Q: The target is mRNA interferase from Patescibacteria group, possibly one domain of it: MKPGDIWIVHIPELGTHEQSGVRPAVIVASVTKTIVTIIPCTSNKAALRFPFTLSITPTEKNGLTSTSIALIFHIRAIDTSLLKKKAGELSKKDFASIKKEARKLIG
The starting binder, a nanobody: QVQLQESGGGLVQAGGSLRLSCAASGSNFSGALMGWYRQAPGKQREFVAISARLLRRYAGSVKGRFTISRDNAKNTVYLQMNSLEPEDTAVYYCNVFTMSGDYWGQGTQVTVSA

Predicted structure:
């Protein structure tokens, strides 16, 4: 698991009346062997109206099945036990765009 | 099911102030973005302000004049609007966005007279 990978993750706080908080996430950085920084994604295209969001188009390499919106404002550290399955890898261009937008959160 | 109740709109003279409130009810607010949008007659709905846990953002046209705030205990978001201008006249809509839903209020009219 490395920066730019796409993993399926379980984020329980997102699974209210939905049956699960299972969703794709972009791996941003490995902090320790058990802690990783991620950006979760949603298929809800209405998210694009918010700042700190980017659309990711599916490719064979990234493993996404539909257009996914990276919710960069939800960047967070999680335990690696919440990583369920590797879906694929972002292109260098897509990952660079995500990192550029994420840097804006820091100011 | 999410229900949103806006209040605080009205008629005010240019230079005046109003405070809008939006109370949200329901069970799906963890991690929610709460915010305000507006729609002037004949125009598309436009972004005004959003609040998330430690993030606040404003449209350029209202920055420095409007302040969004949030009371998580009451599930309520506020918009303090100062130095109002006639161009701020619009219906103001509360919005709550969650990972699973996108909810809008009915809107409250704000009219700023010259």
């Amino acid at each position: 698991m490395k920066p730019g990978d796409i993993w399926i993750v379980h984020i329980p706080e997102l699974g209210t009346h939905e049956q699960s908080g299972v969703r794709p996430a972009v791996i941003v950085a490995s902090v320790t062997k058990t802690i990783v920084t991620i950006i979760p994604c949603t298929s809800n295209k209405a998210a694009l109206r918010f700042p700190f969001t980017l659309s990711i188009t599916p490719t064979e390499k990234n493993g996404l099945t539909s257009t996914s919106i990276a919710l960069i404002f939800h960047i967070r550290a999680i335990d690696t036990s919440l990583l369920k399955k590797k879906a694929g890898e972002l292109s260098k261009k897509d990952f660079a765009s995500i990192k550029k937008e994420a840097r804006k959160l820091i100011g | 099911q999410v229900q949103l109740q806006e209040s605080g709109g009205g008629l005010v003279q240019a230079g005046g102030s109003l405070r809008l409130s939006c109370a949200a009810s329901g069970s799906n607010f963890s991690g929610a973005l709460m915010g305000w949008y507006r729609q002037a007659p004949g125009k598309q709905r436009e972004f005004v302000a959003i609040s998330a846990r430690l993030l606040r953002r404003y449209a350029g046209s209202v920055k420095g004049r409007f302040t969004i705030s949030r009371d998580n205990a009451k599930n309520t978001v506020y918009l303090q609007m100062n130095s109002l201008e006639p161009e701020d006249t619009a219906v103001y809509y509360c919005n709550v966005f969650t990972m699973s839903g996108d909810y809008w209020g009915q809107g409250t009219q704000v009219t700023v007279s010259a």
Residues are numbered sequentially along each chain. The structures are modelled, and every effect on binding comes from a computation, not an experiment. Take Ser100Asp first, in CDR3. Ser100 only grazes the target's Thr16. With this replacement, would the nanobody hold the target more firmly?

A: Yes, far more firmly, by prediction, so it becomes the baseline. Asp100 hydrogen-bonds to the side chains of target Thr16 and Ser20 and to the backbone of Thr16. Nearby, binder Ser27 also gains contacts with Thr16, and Leu55 reaches target Phe73. A likely reason is that the larger, charged side chain finds polar partners that serine missed.

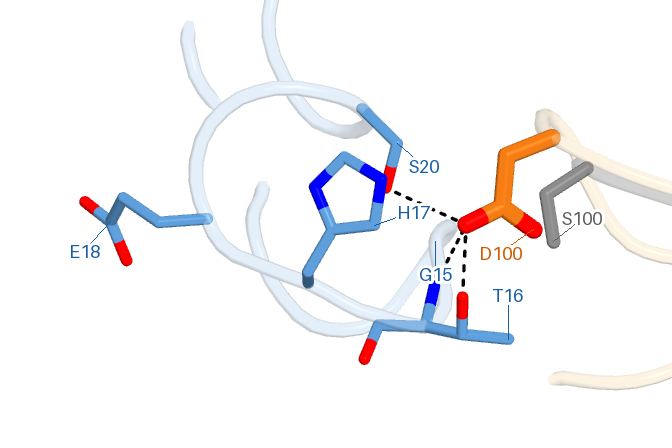
Ser100Asp, with the old side chain in gray and the new one in orange, near target residues Thr16, His17 and Ser20 in blue. Here and below, any dashes link polar atoms that lie close in one sampled model; only those that persist from model to model count as bonds in the text.

Q: Next, Ile50Leu/Arg53Ser/Thr98Asn. In the baseline, Ile50 in CDR2 packs against target Phe50 and Pro51. Arg53, also CDR2, hydrogen-bonds to the backbone of Ile75 but sits near the like-charged Arg76. Thr98 in CDR3 touches Thr16. Is this variant a stronger binder than the baseline, or a weaker one?

A: A much weaker one, as modelled, and the baseline stays. The variant has no reliable predicted placement on the target, so there are no new contacts to read. Losing arginine's bond to Ile75 may contribute, but the three replacements came together and can't be separated.

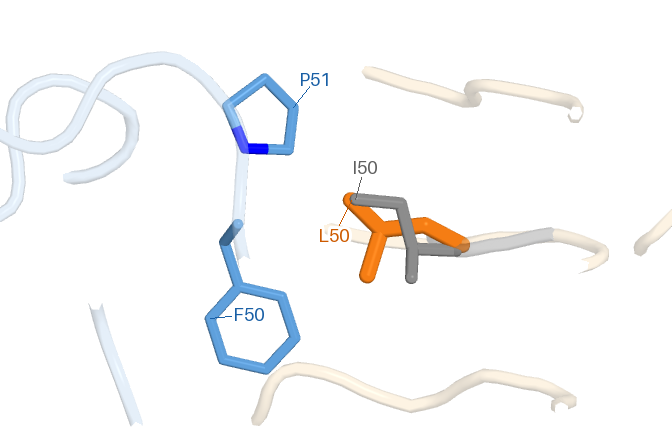
Ile50Leu beside target Phe50 and Pro51, with the variant laid onto the earlier design's pose.

Q: Now Met99Trp, alone. Met99 in CDR3 packs against target Leu14, Arg23, Pro40 and Leu71, and shares a backbone-to-backbone hydrogen bond with Leu14. What is the effect on binding?

A: Negative, and strongly so in the prediction; the baseline is unchanged. The model can't settle on a placement for the variant. Tryptophan's extra bulk may be hard to fit in this setting, though no contacts are available to confirm that.

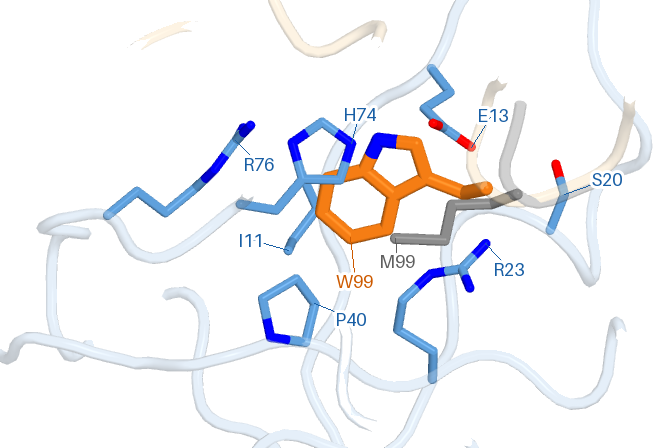
Met99Trp near target Ile11, Arg23, Pro40 and His74.

Q: What about Phe97Gly/Thr98Leu/Tyr103Asn, all in CDR3? Phe97 packs against target Asn44, Ala46, Ala47 and Phe50. Thr98 rests on Thr16, which Tyr103 only just reaches. Is the effect on affinity positive, negative or null?

A: Negative, by a large predicted margin, so the baseline holds. Again no dependable pose emerges. Glycine has no side chain to replace the phenylalanine ring against Ala46, Ala47 and Phe50, which is a plausible contributor, but the trio doesn't isolate it.

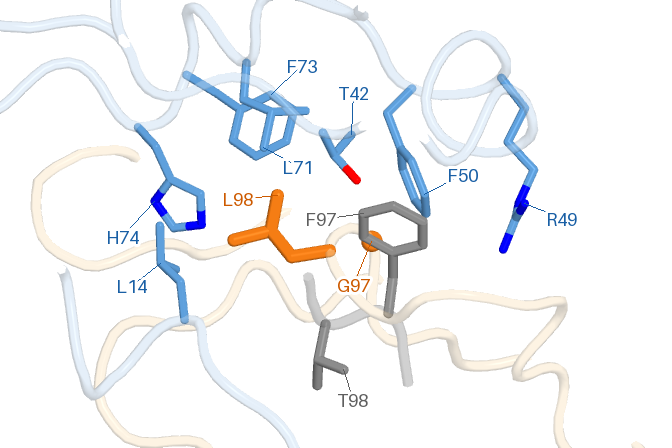
Phe97Gly and Thr98Leu near target Leu14, Phe50, Leu71 and Phe73.

Q: Consider Ser27Asn/Arg57Val/Asp100Leu. Ser27 in CDR1 packs on Thr16 and hydrogen-bonds to its backbone. Arg57 in CDR2 lies against target Phe52. Asp100 makes the Thr16 and Ser20 bonds you described. A help, a hindrance, or neither?

A: A hindrance, and a large one according to the model; the baseline stays. The variant's position on the target is too uncertain to list contacts. Leucine's side chain can't hydrogen-bond as aspartate's does, which may be part of the loss, though the other two replacements could matter too.

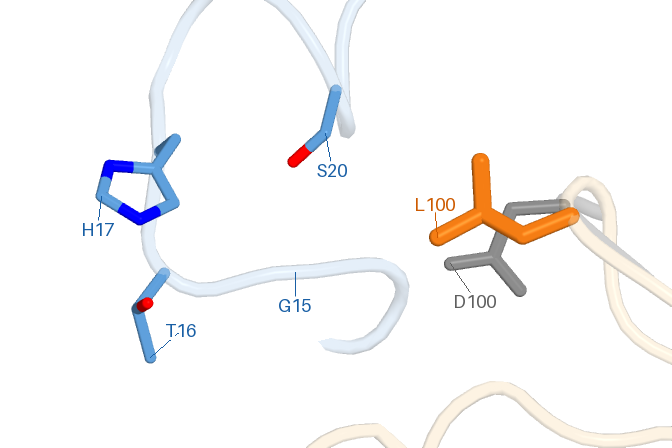
Asp100Leu near target Thr16, His17 and Ser20.

Q: Thr98Tyr, alone: Thr98 still has only its contact with Thr16. Is this variant an upgrade or a downgrade?

A: An upgrade, the prediction says, and the new baseline. Tyr98 packs on target Glu13, Leu14 and His74 and hydrogen-bonds to Arg76. The whole pose shifts: binder Phe29 now meets Leu14, and Phe97 adds Leu71 and Phe73, while Ser27 loses Thr16. Tyrosine probably helps by offering both a broad ring and a polar group.

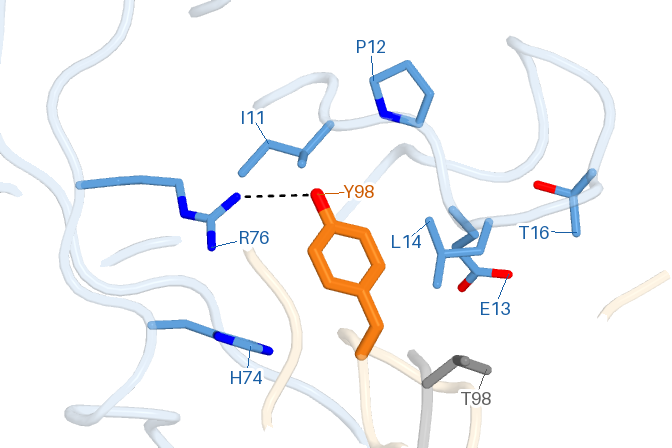
Thr98Tyr near target Glu13, Leu14, His74 and Arg76.

Q: In that shifted pose, take Asn28Asp/Ala52Leu/Met99Trp. Asn28 in CDR1 and Ala52 in CDR2 have no steady target contact. Met99 now packs on target Ile11, Arg23, Pro40 and His74, and its backbone hydrogen-bonds to Thr42 and His74. Would the binder hold on more firmly?

A: No, far less firmly, in the model's estimate, and the baseline remains. Leu52 does reach Phe73, and Trp99 covers more target residues, adding Leu14, Leu71 and Arg76. But position 99's backbone bonds disappear, as do Phe29's contact with Leu14 and Leu54's with Leu105. Those losses may outweigh the added packing; the set doesn't show which replacement is responsible.

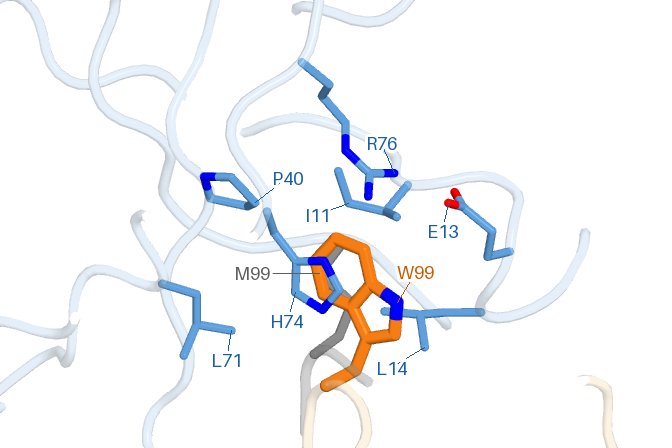
Met99Trp near target Ile11, Leu14, Pro40, Leu71 and His74.

Q: Asp100Glu keeps the charge and lengthens the side chain. In the shifted pose, Asp100 forms a salt bridge with target Arg23, hydrogen-bonds to Thr42, and bonds through its backbone to Asn44, though it also lies close to like-charged Glu13. Stronger than the baseline, or weaker?

A: Weaker, by prediction, so aspartate stays. Glu100 keeps the Arg23 salt bridge and the Thr42 bond, and even adds hydrogen bonds around Ser43 and Asn44. It remains near Glu13 as well. The contacts don't explain the loss.

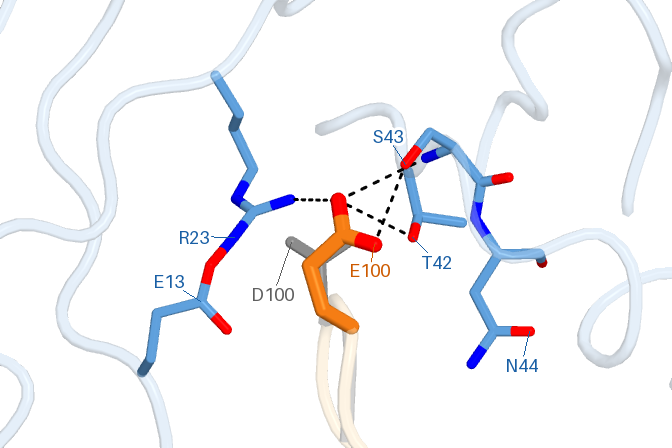
Asp100Glu near target Glu13, Arg23, Thr42, Ser43 and Asn44.

Q: Leu55Ile/Tyr98Arg/Met99Asp changes CDR2 and CDR3 together. Leu55 packs on target Pro51 and Phe52. Tyr98 has its contacts with Glu13, Leu14, His74 and Arg76, and Met99 its packing and backbone bonds. The effect?

A: Negative, with a large computed drop; the baseline stays. The pose shifts. Ile55 touches Phe52 and Phe73, Arg98 keeps only a backbone bond to Asn44, and Asp99 gains a salt bridge with Arg23 and a bond to Thr42. The likely cost is the packing given up at 98 and 99, but the contributions can't be divided.

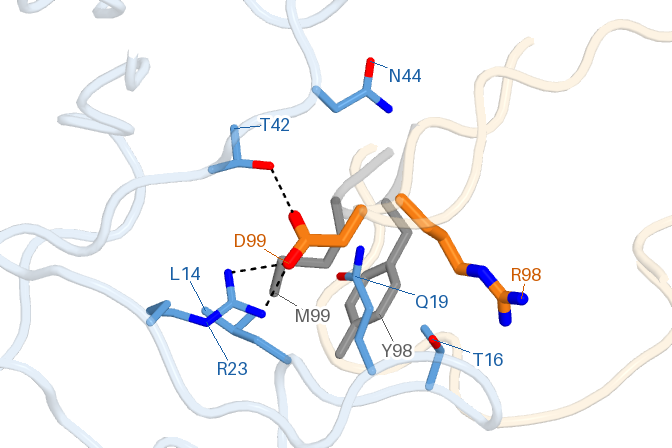
Met99Asp and Tyr98Arg near target Leu14, Arg23, Thr42 and Asn44, with the old binder laid onto the new pose.

Q: Ile50Arg is a single replacement. Ile50 now packs on target Pro51. Positive, negative or null for affinity?

A: Negative, and strongly, as predicted. The baseline is kept, and the variant has no trustworthy pose. A large charged side chain probably suits this nonpolar spot poorly.

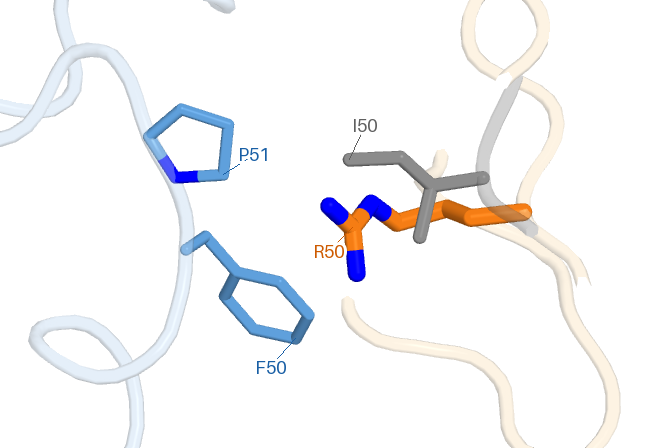
Ile50Arg beside target Phe50 and Pro51.

Q: Then Phe29Asp/Leu54Lys/Tyr98Trp. Phe29 in CDR1 packs on target Leu14, Leu54 in CDR2 on Leu105, and Tyr98 is as before. A help, a hindrance, or neither?

A: A hindrance, on the computed evidence, so the baseline stands. Asp29 makes a salt bridge with Arg76, but Lys54 has no steady contact. Trp98 still packs around Glu13, Leu14, His74 and Arg76, and bonds to the backbone of Pro12. Two nonpolar contacts are lost to charged side chains, a possible reason, though the tryptophan isn't tested separately.

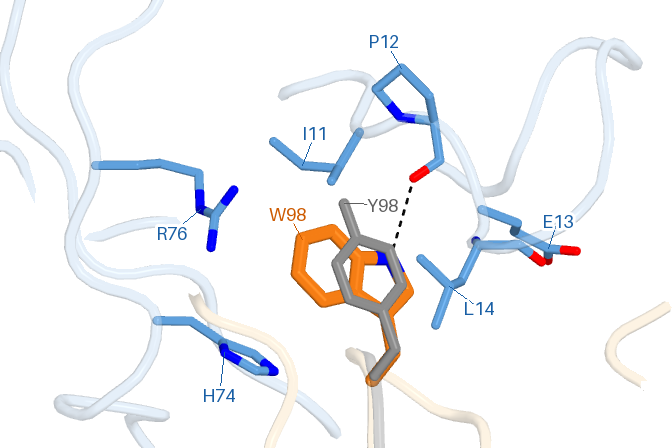
Tyr98Trp near target Pro12, Glu13, Leu14, His74 and Arg76.

Q: Ser27Gly/Ile50Pro/Asn95Ile spans all three CDRs. Ser27 scarcely meets target Leu14, Ile50 packs on Pro51, and Asn95 in CDR3 hydrogen-bonds to Arg49. Upgrade or downgrade?

A: A steep downgrade, by prediction, leaving the baseline in place. No pose can be relied on. Isoleucine's side chain can't replace asparagine's hydrogen bond to Arg49, which may contribute, but the proline is an equally open suspect.

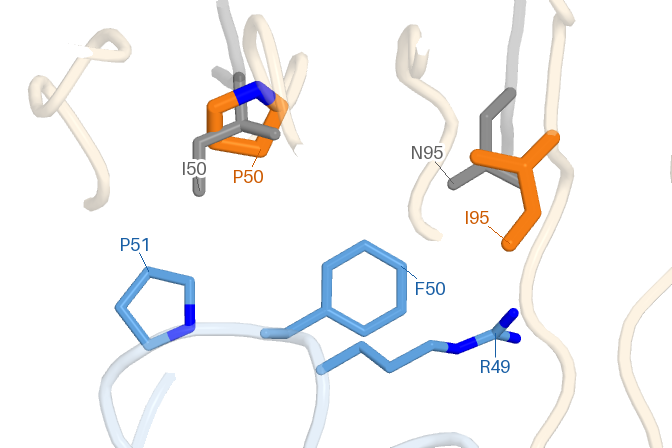
Asn95Ile and Ile50Pro near target Arg49, Phe50 and Pro51.

Q: Met99Trp again, now alone on the tyrosine-98 baseline. Met99 packs on target Ile11, Arg23, Pro40 and His74, with backbone bonds to Thr42 and His74. Does the grip become firmer?

A: No, much looser, the model predicts; methionine stays. Trp99 keeps all four packing partners and adds Arg76, but the backbone bonds go. So do contacts that Phe29 and Tyr98 make with Leu14, and Leu54 with Leu105. Tryptophan's bulk may be disturbing its surroundings here.

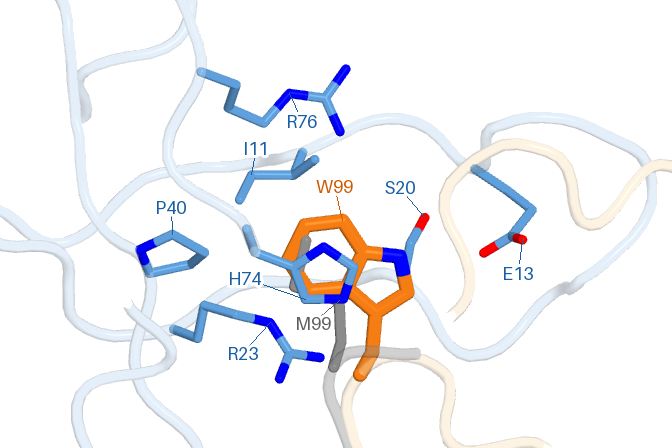
Met99Trp near target Ile11, Arg23, Pro40, His74 and Arg76.

Q: Asn28Asp/Gly31Asp/Ala52Leu comes next. Asn28 and Ala52 still lack steady contacts, while Gly31 in CDR1 makes backbone hydrogen bonds to target His74 and Arg76. Is the variant stronger or weaker?

A: Stronger, by prediction, and all three replacements enter the baseline. Leu52 packs on Phe73, while Asp28 and Asp31 make only marginal contact. Elsewhere, Ser27 bonds to the backbone of Gly15, and the backbones of Asp100 and Gly101 bond to Glu13. Leucine's nonpolar contact is a likely contributor, but the three aren't separated.

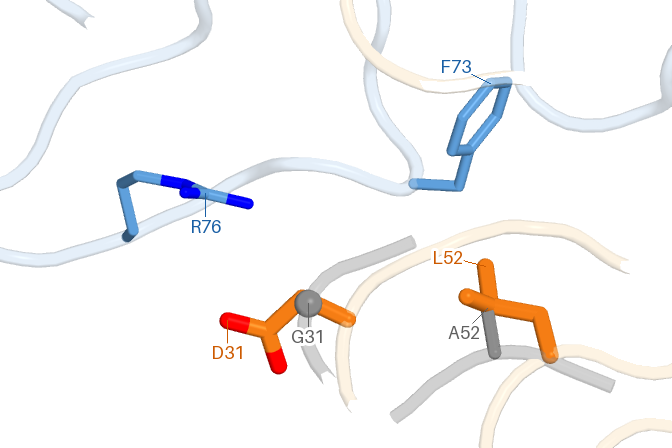
Gly31Asp and Ala52Leu near target Phe73 and Arg76.

Q: From there, Phe29Leu/Leu52Phe/Tyr98Lys. Phe29 packs on target Leu14, Leu52 on Phe73, and Tyr98 on Glu13, Leu14 and His74 with a bond to Arg76. What does this do to binding?

A: Negative, in the model's view, so the baseline is retained. The pose shifts. Phe52 packs on Phe73 and His74, but Leu29 has no steady contact. Lys98 trades the old packing for Gly15 and Thr16, with hydrogen bonds to the backbones of Glu13 and Gly15. Losing aromatic packing at 29 and 98 may matter, without showing which counts more.

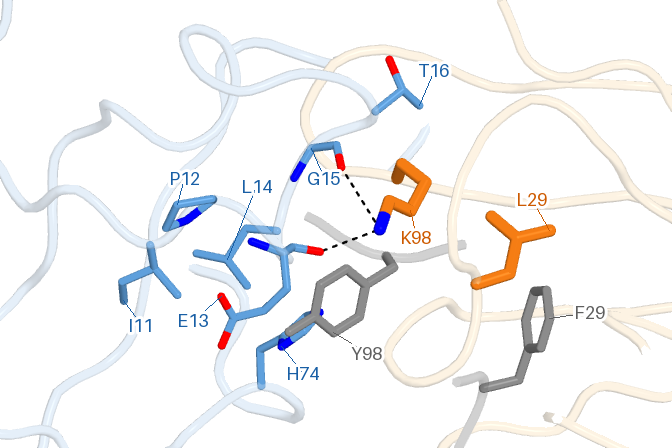
Tyr98Lys and Phe29Leu near target Glu13, Leu14, Gly15, Thr16 and His74.

Q: Arg57Phe is alone. Arg57 in CDR2 just brushes target Phe52. Positive, negative or null?

A: Null, or close to it, in the prediction, and it isn't carried forward. Phe57 does pack on Pro51 and Phe52, as an aromatic side chain plausibly would, yet that extra contact brings no clear predicted gain.

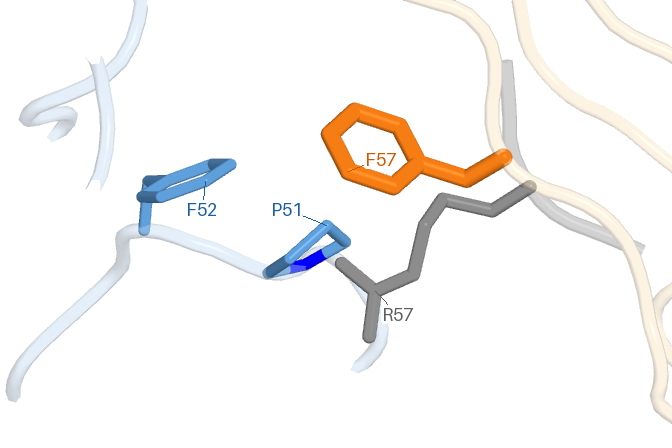
Arg57Phe near target Pro51 and Phe52.

Q: Now Leu33Val/Arg57Phe/Met99Trp. Leu33 in CDR1 packs on target Phe50 and Phe73. Arg57 is still marginal, and Met99 has its packing and its backbone bonds to Thr42 and His74. A help, a hindrance, or neither?

A: A help, by prediction, and the new baseline. Val33 keeps both phenylalanine contacts, and Phe57 packs on Pro51 and Phe52. Trp99 spreads over Ile11, Leu14, Arg23, Pro40, Leu71, His74 and Arg76, and this time its backbone bond to Thr42 survives. That combination may be why tryptophan is tolerated here, but the credit belongs to the set.

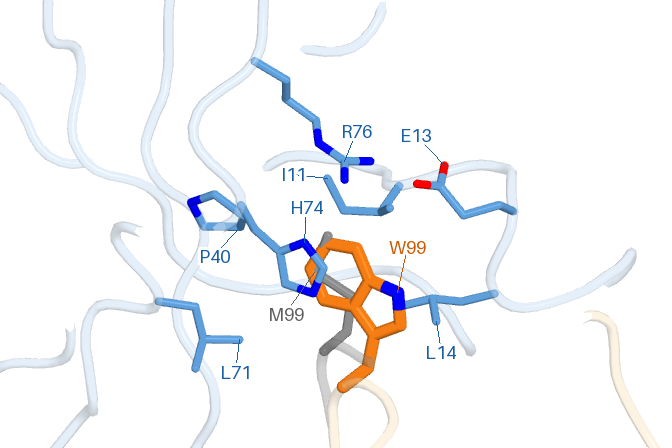
Met99Trp near target Ile11, Leu14, Pro40, Leu71, His74 and Arg76.

Q: Tyr98Phe/Trp99Ala/Asp102Arg alters three neighbours in CDR3. Tyr98 now packs on target Leu14, Trp99 has the broad contacts just listed, and Asp102 packs on Ala46 and forms a salt bridge with Arg49. Upgrade or downgrade?

A: A severe downgrade, as computed; the baseline stays. The pose is lost to confident prediction. Arginine at 102 would put like charge near Arg49, and alanine gives up most of tryptophan's surface. Either could contribute.

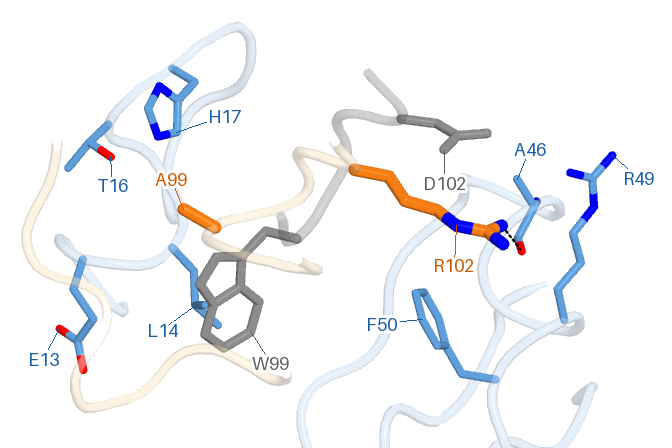
Trp99Ala and Asp102Arg near target Leu14, Ala46, Arg49 and Phe50.

Q: And Ile50Leu/Trp99Ala/Asp100Lys? Ile50 packs on target Phe50 and Pro51, Trp99 is unchanged, and Asp100 has its Arg23 salt bridge, Thr42 bond and backbone bond to Asn44. Would this binder hold more firmly?

A: No, far less firmly, by prediction, so the baseline stands. Leu50 keeps both contacts, but Ala99 makes only slight ones. Lys100 loses the Arg23 salt bridge, keeping a backbone bond to Asn44 and gaining one to Gln19. Lost packing and a reversed charge are the likely causes, not separable here.

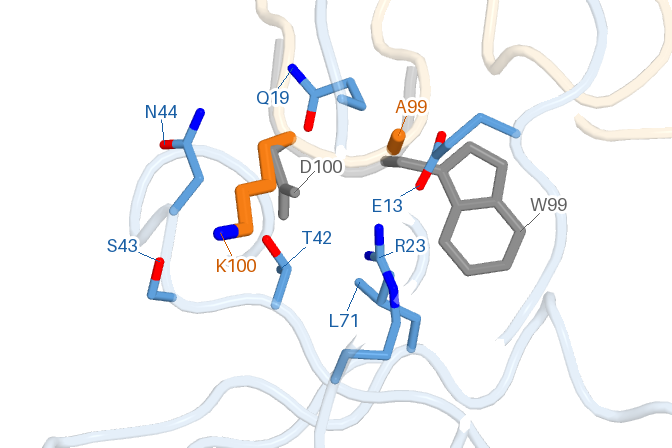
Trp99Ala and Asp100Lys near target Gln19, Arg23, Thr42, Asn44 and Leu71.

Q: Which design is the overall best, then?

A: The Leu33Val/Arg57Phe/Met99Trp variant, with the earlier gains it carries: Asn28Asp, Gly31Asp, Ala52Leu, Thr98Tyr and Ser100Asp. It is predicted to bind far better than the start: QVQLQESGGGLVQAGGSLRLSCAASGSDFSDAVMGWYRQAPGKQREFVAISLRLLRFYAGSVKGRFTISRDNAKNTVYLQMNSLEPEDTAVYYCNVFYWDGDYWGQGTQVTVSA

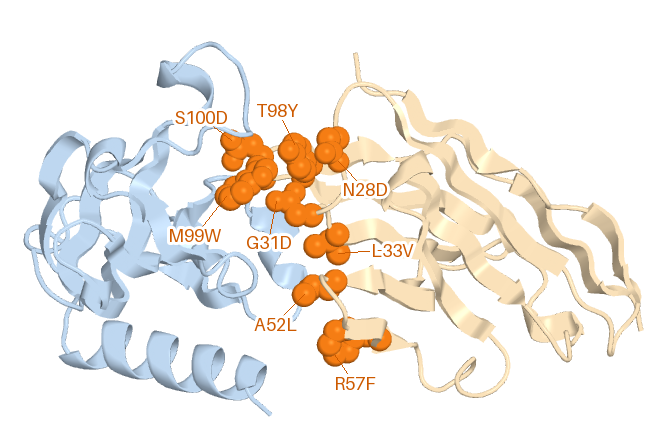
The whole final complex, with the target in pale blue, the binder in pale orange, and side chains that differ from the start as orange spheres.

Q: What does this target want from a binder?

A: The predictions favor a nonpolar patch ringed by well-placed acids. Around target Phe50, Pro51, Phe52 and Phe73, they favor nonpolar side chains: valine or leucine at 33, isoleucine at 50, leucine at 52 and 55, and phenylalanine at 97. Arginine at 50 is the clearest thing to avoid. Phenylalanine at 57 adds contact but is neutral alone.

In CDR3, tyrosine at 98 helps by itself; the other residues tried there appear only in losing sets. Position 99 wants broad nonpolar packing, but tryptophan depends on context: it fails alone twice and succeeds only in one set, with its Thr42 backbone bond kept.

Opposite the target's arginines, acids and polar groups fit. Aspartate at 100 pairs with Arg23, and even glutamate is predicted to be worse. Aspartate at 102 and asparagine at 95 engage Arg49, though their replacements were tried only in combination. Asp31 ends up paired with Arg76, despite lying near Glu13, and its own share of the gain is unknown. New positive charge facing Arg23 or Arg49 looks unwise, as does trimming the large side chains at 97 and 99.